The target is a HIT domain-containing protein from Devosiaceae.

Target sequence: MSAPADTVVGQRVALAREGRNPWLVARVSSGWVVMSDKQVVPGQLILLADPVVTTLNDLGPRERISFLTDMVLIGDALLAVTGCLRVNYDILGNTDPALHAHIVPRYVSETEERRVMPIWLYDWSTAELFSEDIHGELRRALGVEIARLTLAQAAE

Starting binder sequence: NRIKEILEKIRQMLEAFASEDLDEDQKALLELLIELLEALEKVDDEEEFEELLDKFFQIADVFLSISDDDDFADKIREIMADVSGFDDDDDD

The predicted pose of the binder on its target:
Amino acid sequence: MSAPADTVVGQRVALAREGRNPWLVARVSSGWVVMSDKQVVPGQLILLADPVVTTLNDLGPRERISFLTDMVLIGDALLAVTGCLRVNYDILGNTDPALHAHIVPRYVSETEERRVMPIWLYDWSTAELFSEDIHGELRRALGVEIARLTLAQAAE
Amino acid sequence: NRIKEILEKIRQMLEAFASEDLDEDQKALLELLIELLEALEKVDDEEEFEELLDKFFQIADVFLSISDDDDFADKIREIMADVSGFDDDDDD
Repeated sequence: MSAPADTVVGQRVALAREGRNPWLVARVSSGWVVMSDKQVVPGQLILLADPVVTTLNDLGPRERISFLTDMVLIGDALLAVTGCLRVNYDILGNTDPALHAHIVPRYVSETEERRVMPIWLYDWSTAELFSEDIHGELRRALGVEIARLTLAQAAE
Repeated sequence: NRIKEILEKIRQMLEAFASEDLDEDQKALLELLIELLEALEKVDDEEEFEELLDKFFQIADVFLSISDDDDFADKIREIMADVSGFDDDDDD
């Protein structure tokens, strides 16, 4: 089992801390929001935990609340920016064993067959790779909305 | 005191952000940062101040994520490190 810092999550958190993560959308209290490498659906996001830990259950109680609250804040940004039908939330870690959450918008425009599947059952071999040319406006819009929601949360 | 020094550094950051040729996304972010500075200037409670300061840095990081100016981004990161870091490092 890799040390959390040696995982893909850990490496991408390190890039984000240095201002060199090309997928970066925003920083939130519990970590970093990035565009997924593969955009199986447009707007597919990942929350990377910072500090980097192995699993959700390694977090203390306050940090668990913070991580889960940030997941929902990010989902709210997806709803506002993309007009998606709903958001799917997945915390896995079997392949890359450090804490991260997939935050995935689901659209009415998906085919009937895809709409009833979790994205893990999609054919990922044909998925678009993230690129600034294709996804950059969405990346920036999501960042601005996350910032707006972050300020709204502080005002509460 | 330390709070006064932090507020001066935040004003320095906002002046730097405002001096850039801003697009509409950056203007929206700057407005949020200005609102946070106003809140930071009014808060009396130390714990609440630290929470708002963290939100300020979160929004500043979004601004930097859409900036193409590396020299500007480096300048801002240096100021942020000064504010957050006392003798702490970047691991927060």

Every structure and binding outcome described here is computed, and none has been measured.

The first mutant is Q58->N + I59->V + S65->A + I66->H. In the starting binder, Q58 lies against the target's R27, V28 and T150 and hydrogen-bonds to S29. Binder I59 meets target A147, binder S65 meets L24 and R139, and binder I66 meets R140. Predicted binding drops sharply, and no dependable complex emerges. Shortening several neighboring side chains may loosen the fit, though no single edit can be blamed.

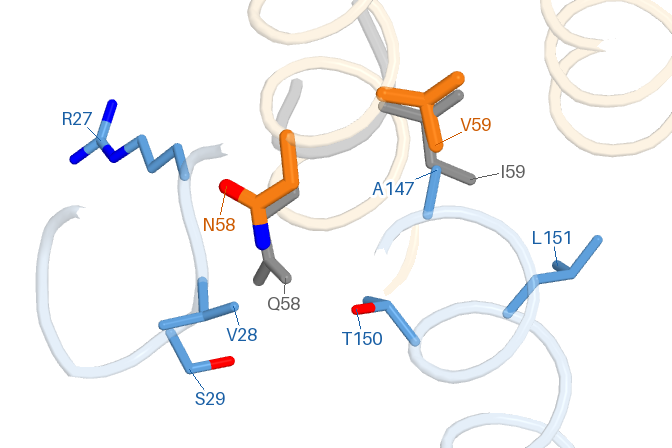
Q58->N and I59->V near target R27, V28, S29 and A147, with old side chains gray, new ones orange and target residues blue. Throughout, dashed lines are the polar contacts of just the one model drawn; the text follows the consensus of the predictions, so the two can differ.

Next comes A28->L + D54->Y + K55->R + I59->Y. Binder A28 and D54 only graze the target, K55 hydrogen-bonds to its S29 and Q153, and I59 rests on its A147. Modelled affinity falls steeply, leaving the binder's placement uncertain. Every replacement is larger, so crowding is a plausible cause.

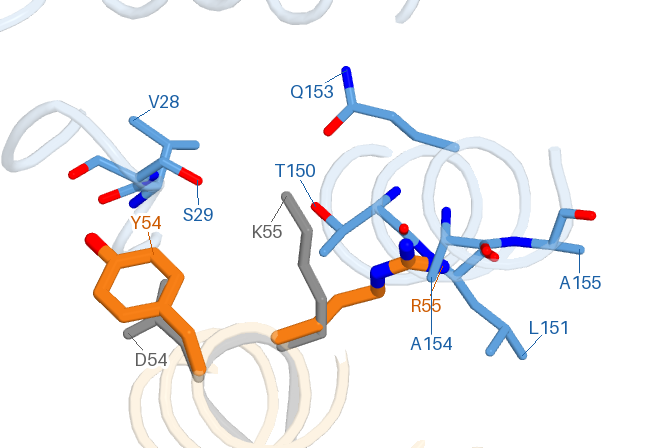
K55->R and D54->Y, overlaid on the earlier pose, near target S29, T150 and Q153.

D92->F changes the binder's terminal residue, which has no lasting contact with the target. Engagement likely remains steady, and the edit is not kept. The phenylalanine finds no partner either.

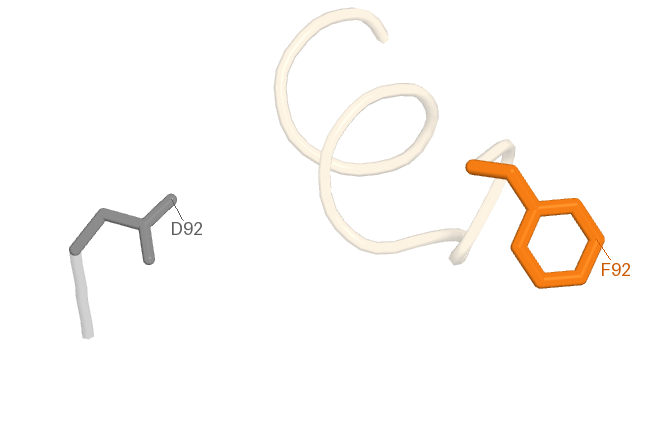
D92->F, with the old binder overlaid on the new pose and no target residue close enough to draw.

V62->A alters a binder residue that sits against the target's A26 and G143. The edit is likely very detrimental to binding, and the complex no longer takes a reliable shape. Alanine and glycine offer little side-chain bulk, so the binder probably has to fill the space over them, which its own alanine cannot do.

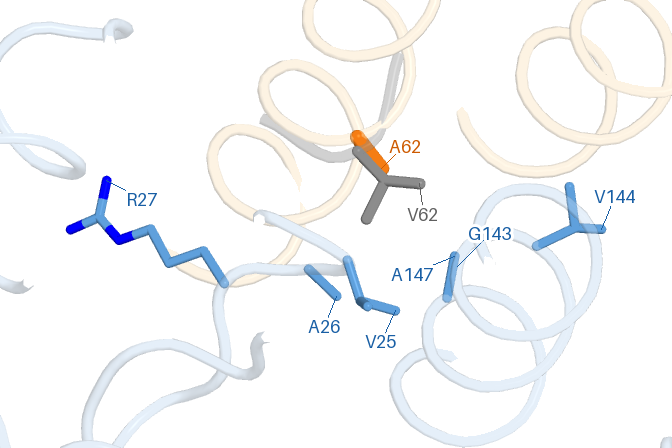
V62->A near target A26, G143 and A147.

D54->E lengthens a binder acid that brushes the target's R27 and S29. The short version: likely no change in binding, and the starting design stays. Glutamate only skims S29, as might be expected at the rim of an interface.

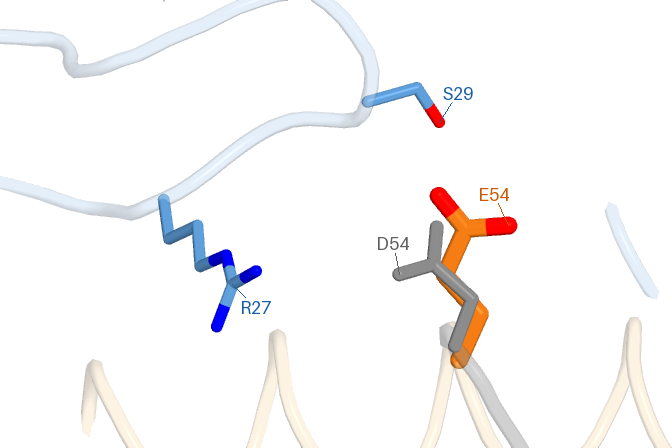
D54->E beside target R27 and S29.

In L29->R + S65->A + D91->N, binder L29 covers the target's V144, S65 adjoins its L24 and R139, and D91 has no stable contact. Binding is predicted to drop greatly, with no trustworthy pose. Arginine is a reasonable suspect, since it would put a charge against a nonpolar valine, but it is not tested alone.

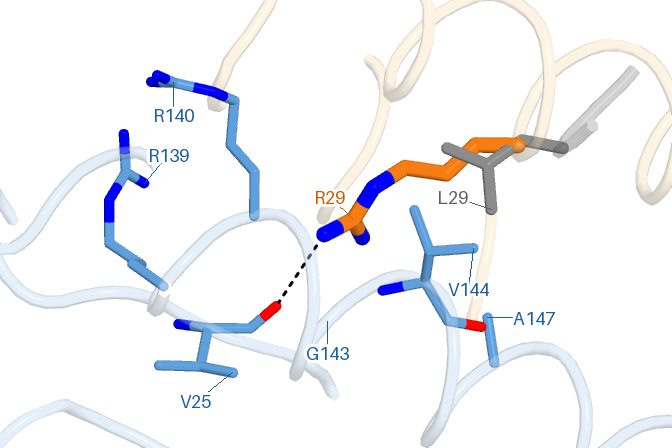
L29->R near target R140, V144 and A147.

Through I66->H, the binder is modified where isoleucine leans on the target's R140. Its predicted affinity rises, and this mutant becomes the running best. Histidine still leans on R140, while binder Q58 loses touch with target T150. These contacts do not explain the gain, although a polar ring may suit the arginine-rich surroundings. The edit also belonged to the first mutant, showing how a group can conceal a useful change.

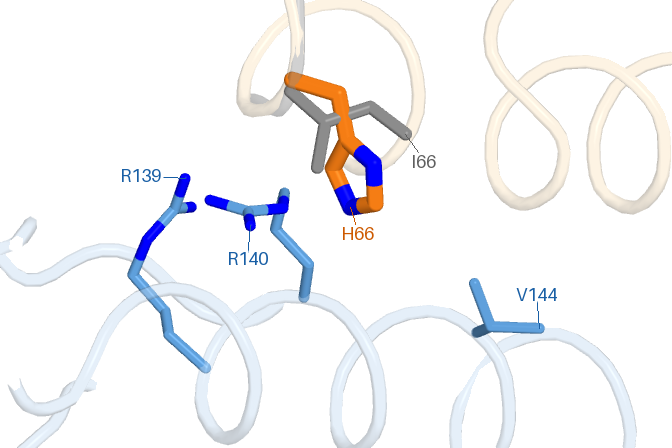
I66->H beside target R139, R140 and V144.

The following mutant is A39->L + V62->I + S65->A. Binder A39 makes no consistent contact, V62 covers the target's A26 and G143, and S65 touches its L24 and hydrogen-bonds through the backbone to R139. Engagement likely intensifies, and all three edits are carried forward.

Binder I62 now reaches target A147 as well, and L39 grazes target L151. A65 keeps the contacts of serine, since a backbone bond needs no hydroxyl. Elsewhere, binder L52 meets target A154, and binder I59 meets target T150. Fuller nonpolar packing probably helps, consistent with the penalty for shrinking position 62, but the credit belongs to the group.

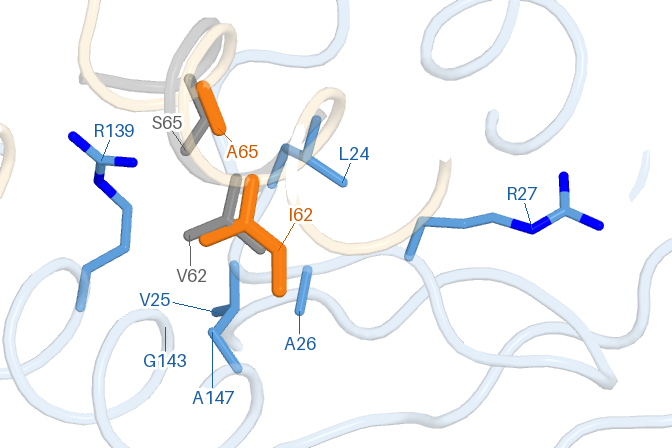
V62->I and S65->A near target L24, A26, R139, G143 and A147.

D25->Y + Q58->N + I59->V + F72->L follows. Binder D25 forms a salt bridge with the target's R140 and touches V144. Binder Q58 contacts target R27, V28 and S29, I59 rests on target A147 and T150, and F72 has no regular contact. Relative to the running best, the set is likely beneficial for binding, and it is adopted.

Binder Y25 gives up the salt bridge, spreads across target E137, R140, A141 and V144, and hydrogen-bonds to E137. Tyrosine offers a broad ring and a polar tip, which may suit this mixed surface. N58 loses the bond to target S29, as does binder K55, while V59 keeps its partners and L72 stays out of contact. Binder A28 settles on target V144, and binder L39 on A154 and A155. No edit is isolated here. Still, all the first mutant's edits are now present, so their effect appears to depend on the surrounding residues.

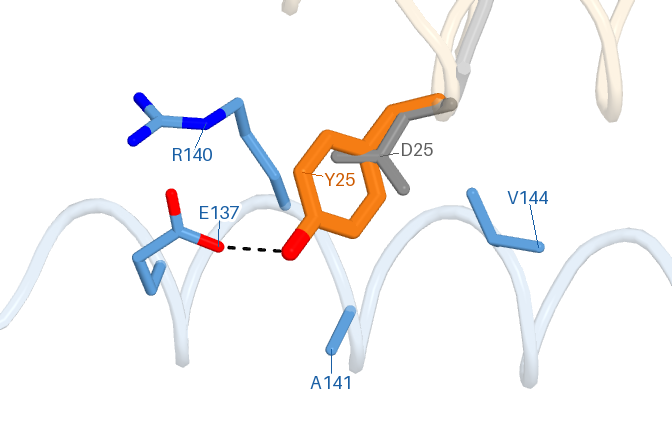
D25->Y against target E137, R140, A141 and V144.

Of the binder residues changed in R2->V + L52->I + A60->S, only L52 reliably touches the target, at A154. In short: likely much worse binding, with no well-defined complex. Isoleucine branches closer to the backbone and may fit poorly, or the edits may weaken the binder's helices; the contacts cannot decide.

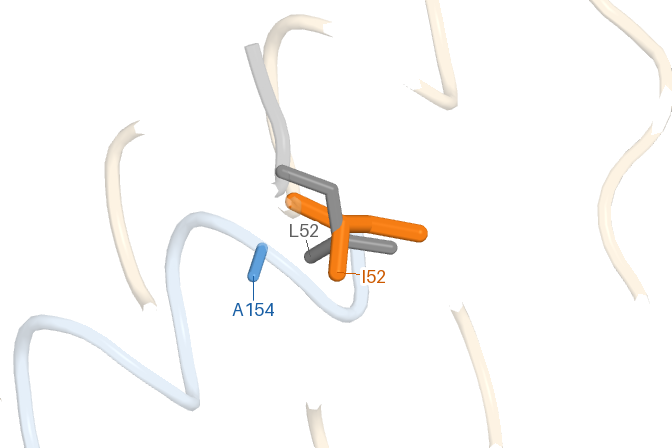
L52->I, overlaid on the earlier pose, beside target A154.

L36->V + I62->D + D91->Q involves binder L36, which lies on the target's L151, and I62, now nestled among its A26, G143, I146 and A147. Binder D91 is free of the interface. Computed binding drops steeply, and the pose becomes unreliable. Burying aspartate in a nonpolar site would be costly, and the shorter valine may add to the loss.

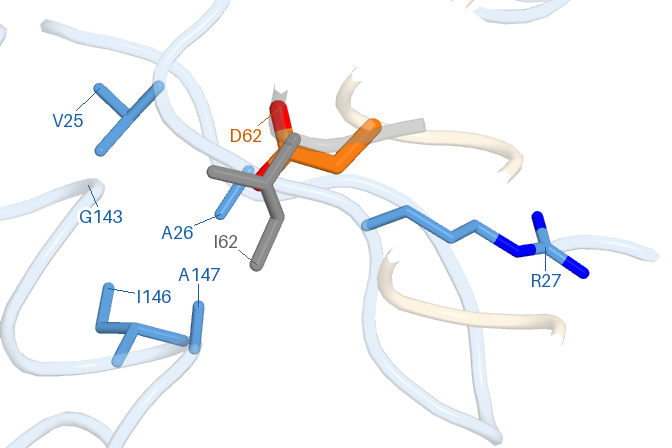
I62->D among target A26, G143, I146 and A147.

The next mutant is Y25->L + L32->Y + H66->F + D92->I. Binder Y25 spans the target patch from E137 to V144, L32 lies on target A147, R148 and L151, and D92 has no steady partner. In the running best, binder H66 rests on target R139 and R140 and hydrogen-bonds to R139 and the V25 backbone. Predicted affinity falls heavily, and no convincing arrangement is found. Leucine and phenylalanine cannot make the side-chain hydrogen bonds of the residues they replace, and tyrosine may crowd position 32.

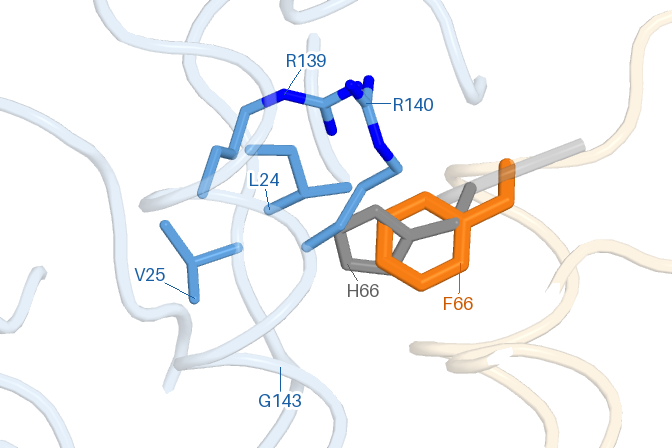
H66->F, overlaid on the earlier pose, near target V25, R139 and R140.

D23->S changes a binder loop residue that only just reaches the target's R140. Engagement likely fades markedly, and the binder has no assured position. So slight a contact does not explain this. Aspartate might attract the arginine at a distance or steady the start of the binder's second helix.

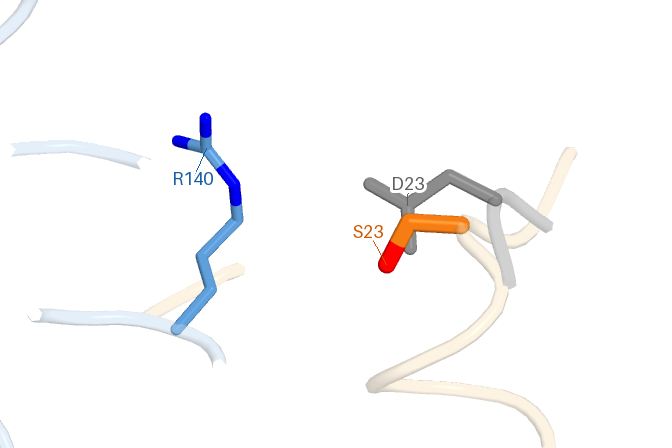
D23->S, overlaid on the earlier pose, near target R140.

E5->Q removes a charge from the binder's first helix, at a site without sustained target contact. It is likely neutral for binding and is not retained. Glutamine also stays clear of the target.

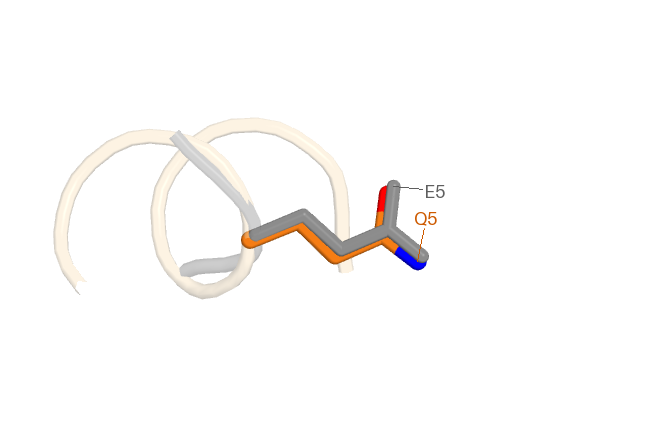
E5->Q, with no target residue close enough to draw.

L32->I reshapes the binder side chain lying on the target's A147, R148 and L151. The short version: likely no change in binding, so leucine stays. Isoleucine keeps the same partners, and binder K55 adds packing against target Q153. The site appears to accept either shape at this size.

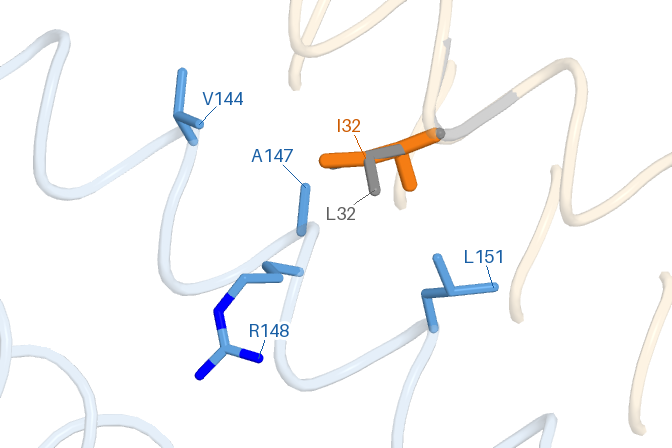
L32->I near target A147, R148 and L151.

In D23->T + L39->A + R77->F + D92->N, binder D23 skims the target's R140, and L39 covers its A154 and A155. Binder R77 brushes target R17, E18 and G19, while D92 is unengaged. Binding is expected to drop sharply, and the modelled complex is doubtful. Alanine would give up leucine's reach, but losing D23 could be enough, as the serine mutant suggests.

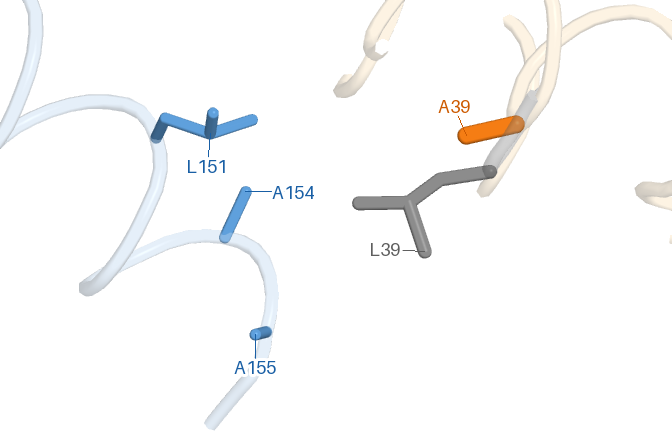
L39->A near target L151, A154 and A155.

Y25->L + L29->F + N58->V modifies the binder where Y25 spans target E137 to V144, L29 rests on target V144, and N58 lies against target R27 and V28. Modelled affinity falls a long way, and the running best stands.

Binder L25 retains only target R140, losing the bond to E137. Binder F29 adds target A147 and V58 adds T150. However, binder A28 leaves target V144, binder D61 leaves target W32, and the backbone bond from binder A65 to target R139 disappears. The added nonpolar contacts apparently cannot offset these losses, and the larger F29 may displace its neighbors.

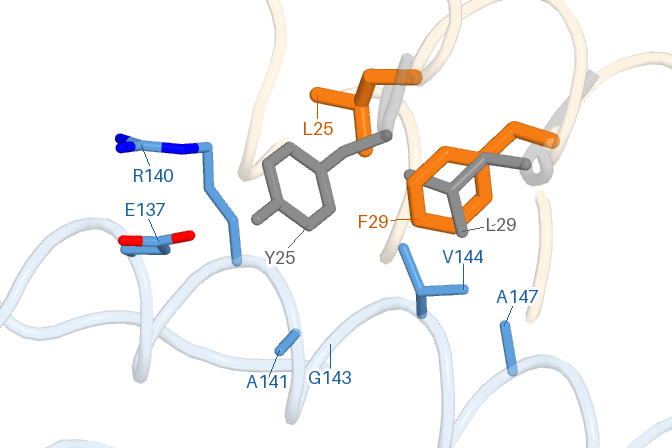
Y25->L and L29->F near target E137, R140, V144 and A147.

The best design overall carries D25->Y + A39->L + Q58->N + I59->V + V62->I + S65->A + I66->H + F72->L. It is predicted to bind far better than the starting binder, with a confidently modelled interface.

Final binder sequence: NRIKEILEKIRQMLEAFASEDLDEYQKALLELLIELLELLEKVDDEEEFEELLDKFFNVADIFLAHSDDDDLADKIREIMADVSGFDDDDDD

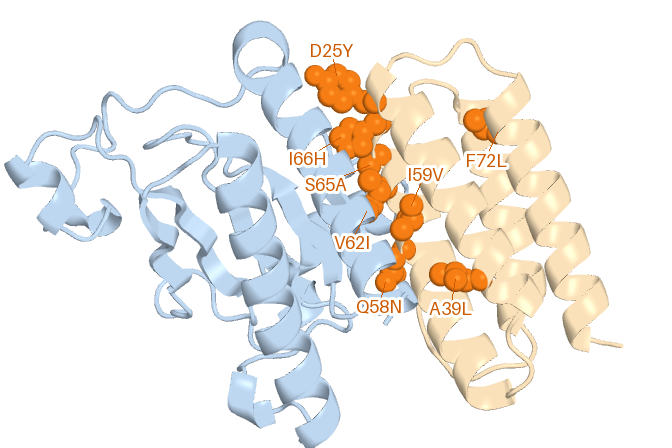
The final complex, with the target pale blue, the binder pale orange and side chains that differ from the start as orange spheres.

The predictions favor a binder whose second and third helices lay medium-sized nonpolar side chains along the target helix from G143 to A155. Binder position 62 needs enough nonpolar bulk, such as isoleucine, to cover target A26, G143, I146 and A147. Leucines at binder positions 29, 36, 39 and 52, valine at 59 and leucine or isoleucine at 32 extend that surface.

At the polar end, the predictions favor rings that can hydrogen-bond: binder Y25 toward target E137, and binder H66 toward target R139 and the V25 backbone. Binder A65 supplies a backbone bond to target R139, binder N58 and D61 rest on target R27, and binder K55 bonds to target Q153. Binder D23 is worth keeping despite its slight contact, whereas positions 5, 54 and 92 tolerate the changes tried.

The clearest things to avoid are alanine at binder position 62 and the loss of D23. Evidence from combined edits also argues against charges at 29 or 62, large aromatics at 29, 32 or 59, and purely nonpolar replacements for Y25 or H66.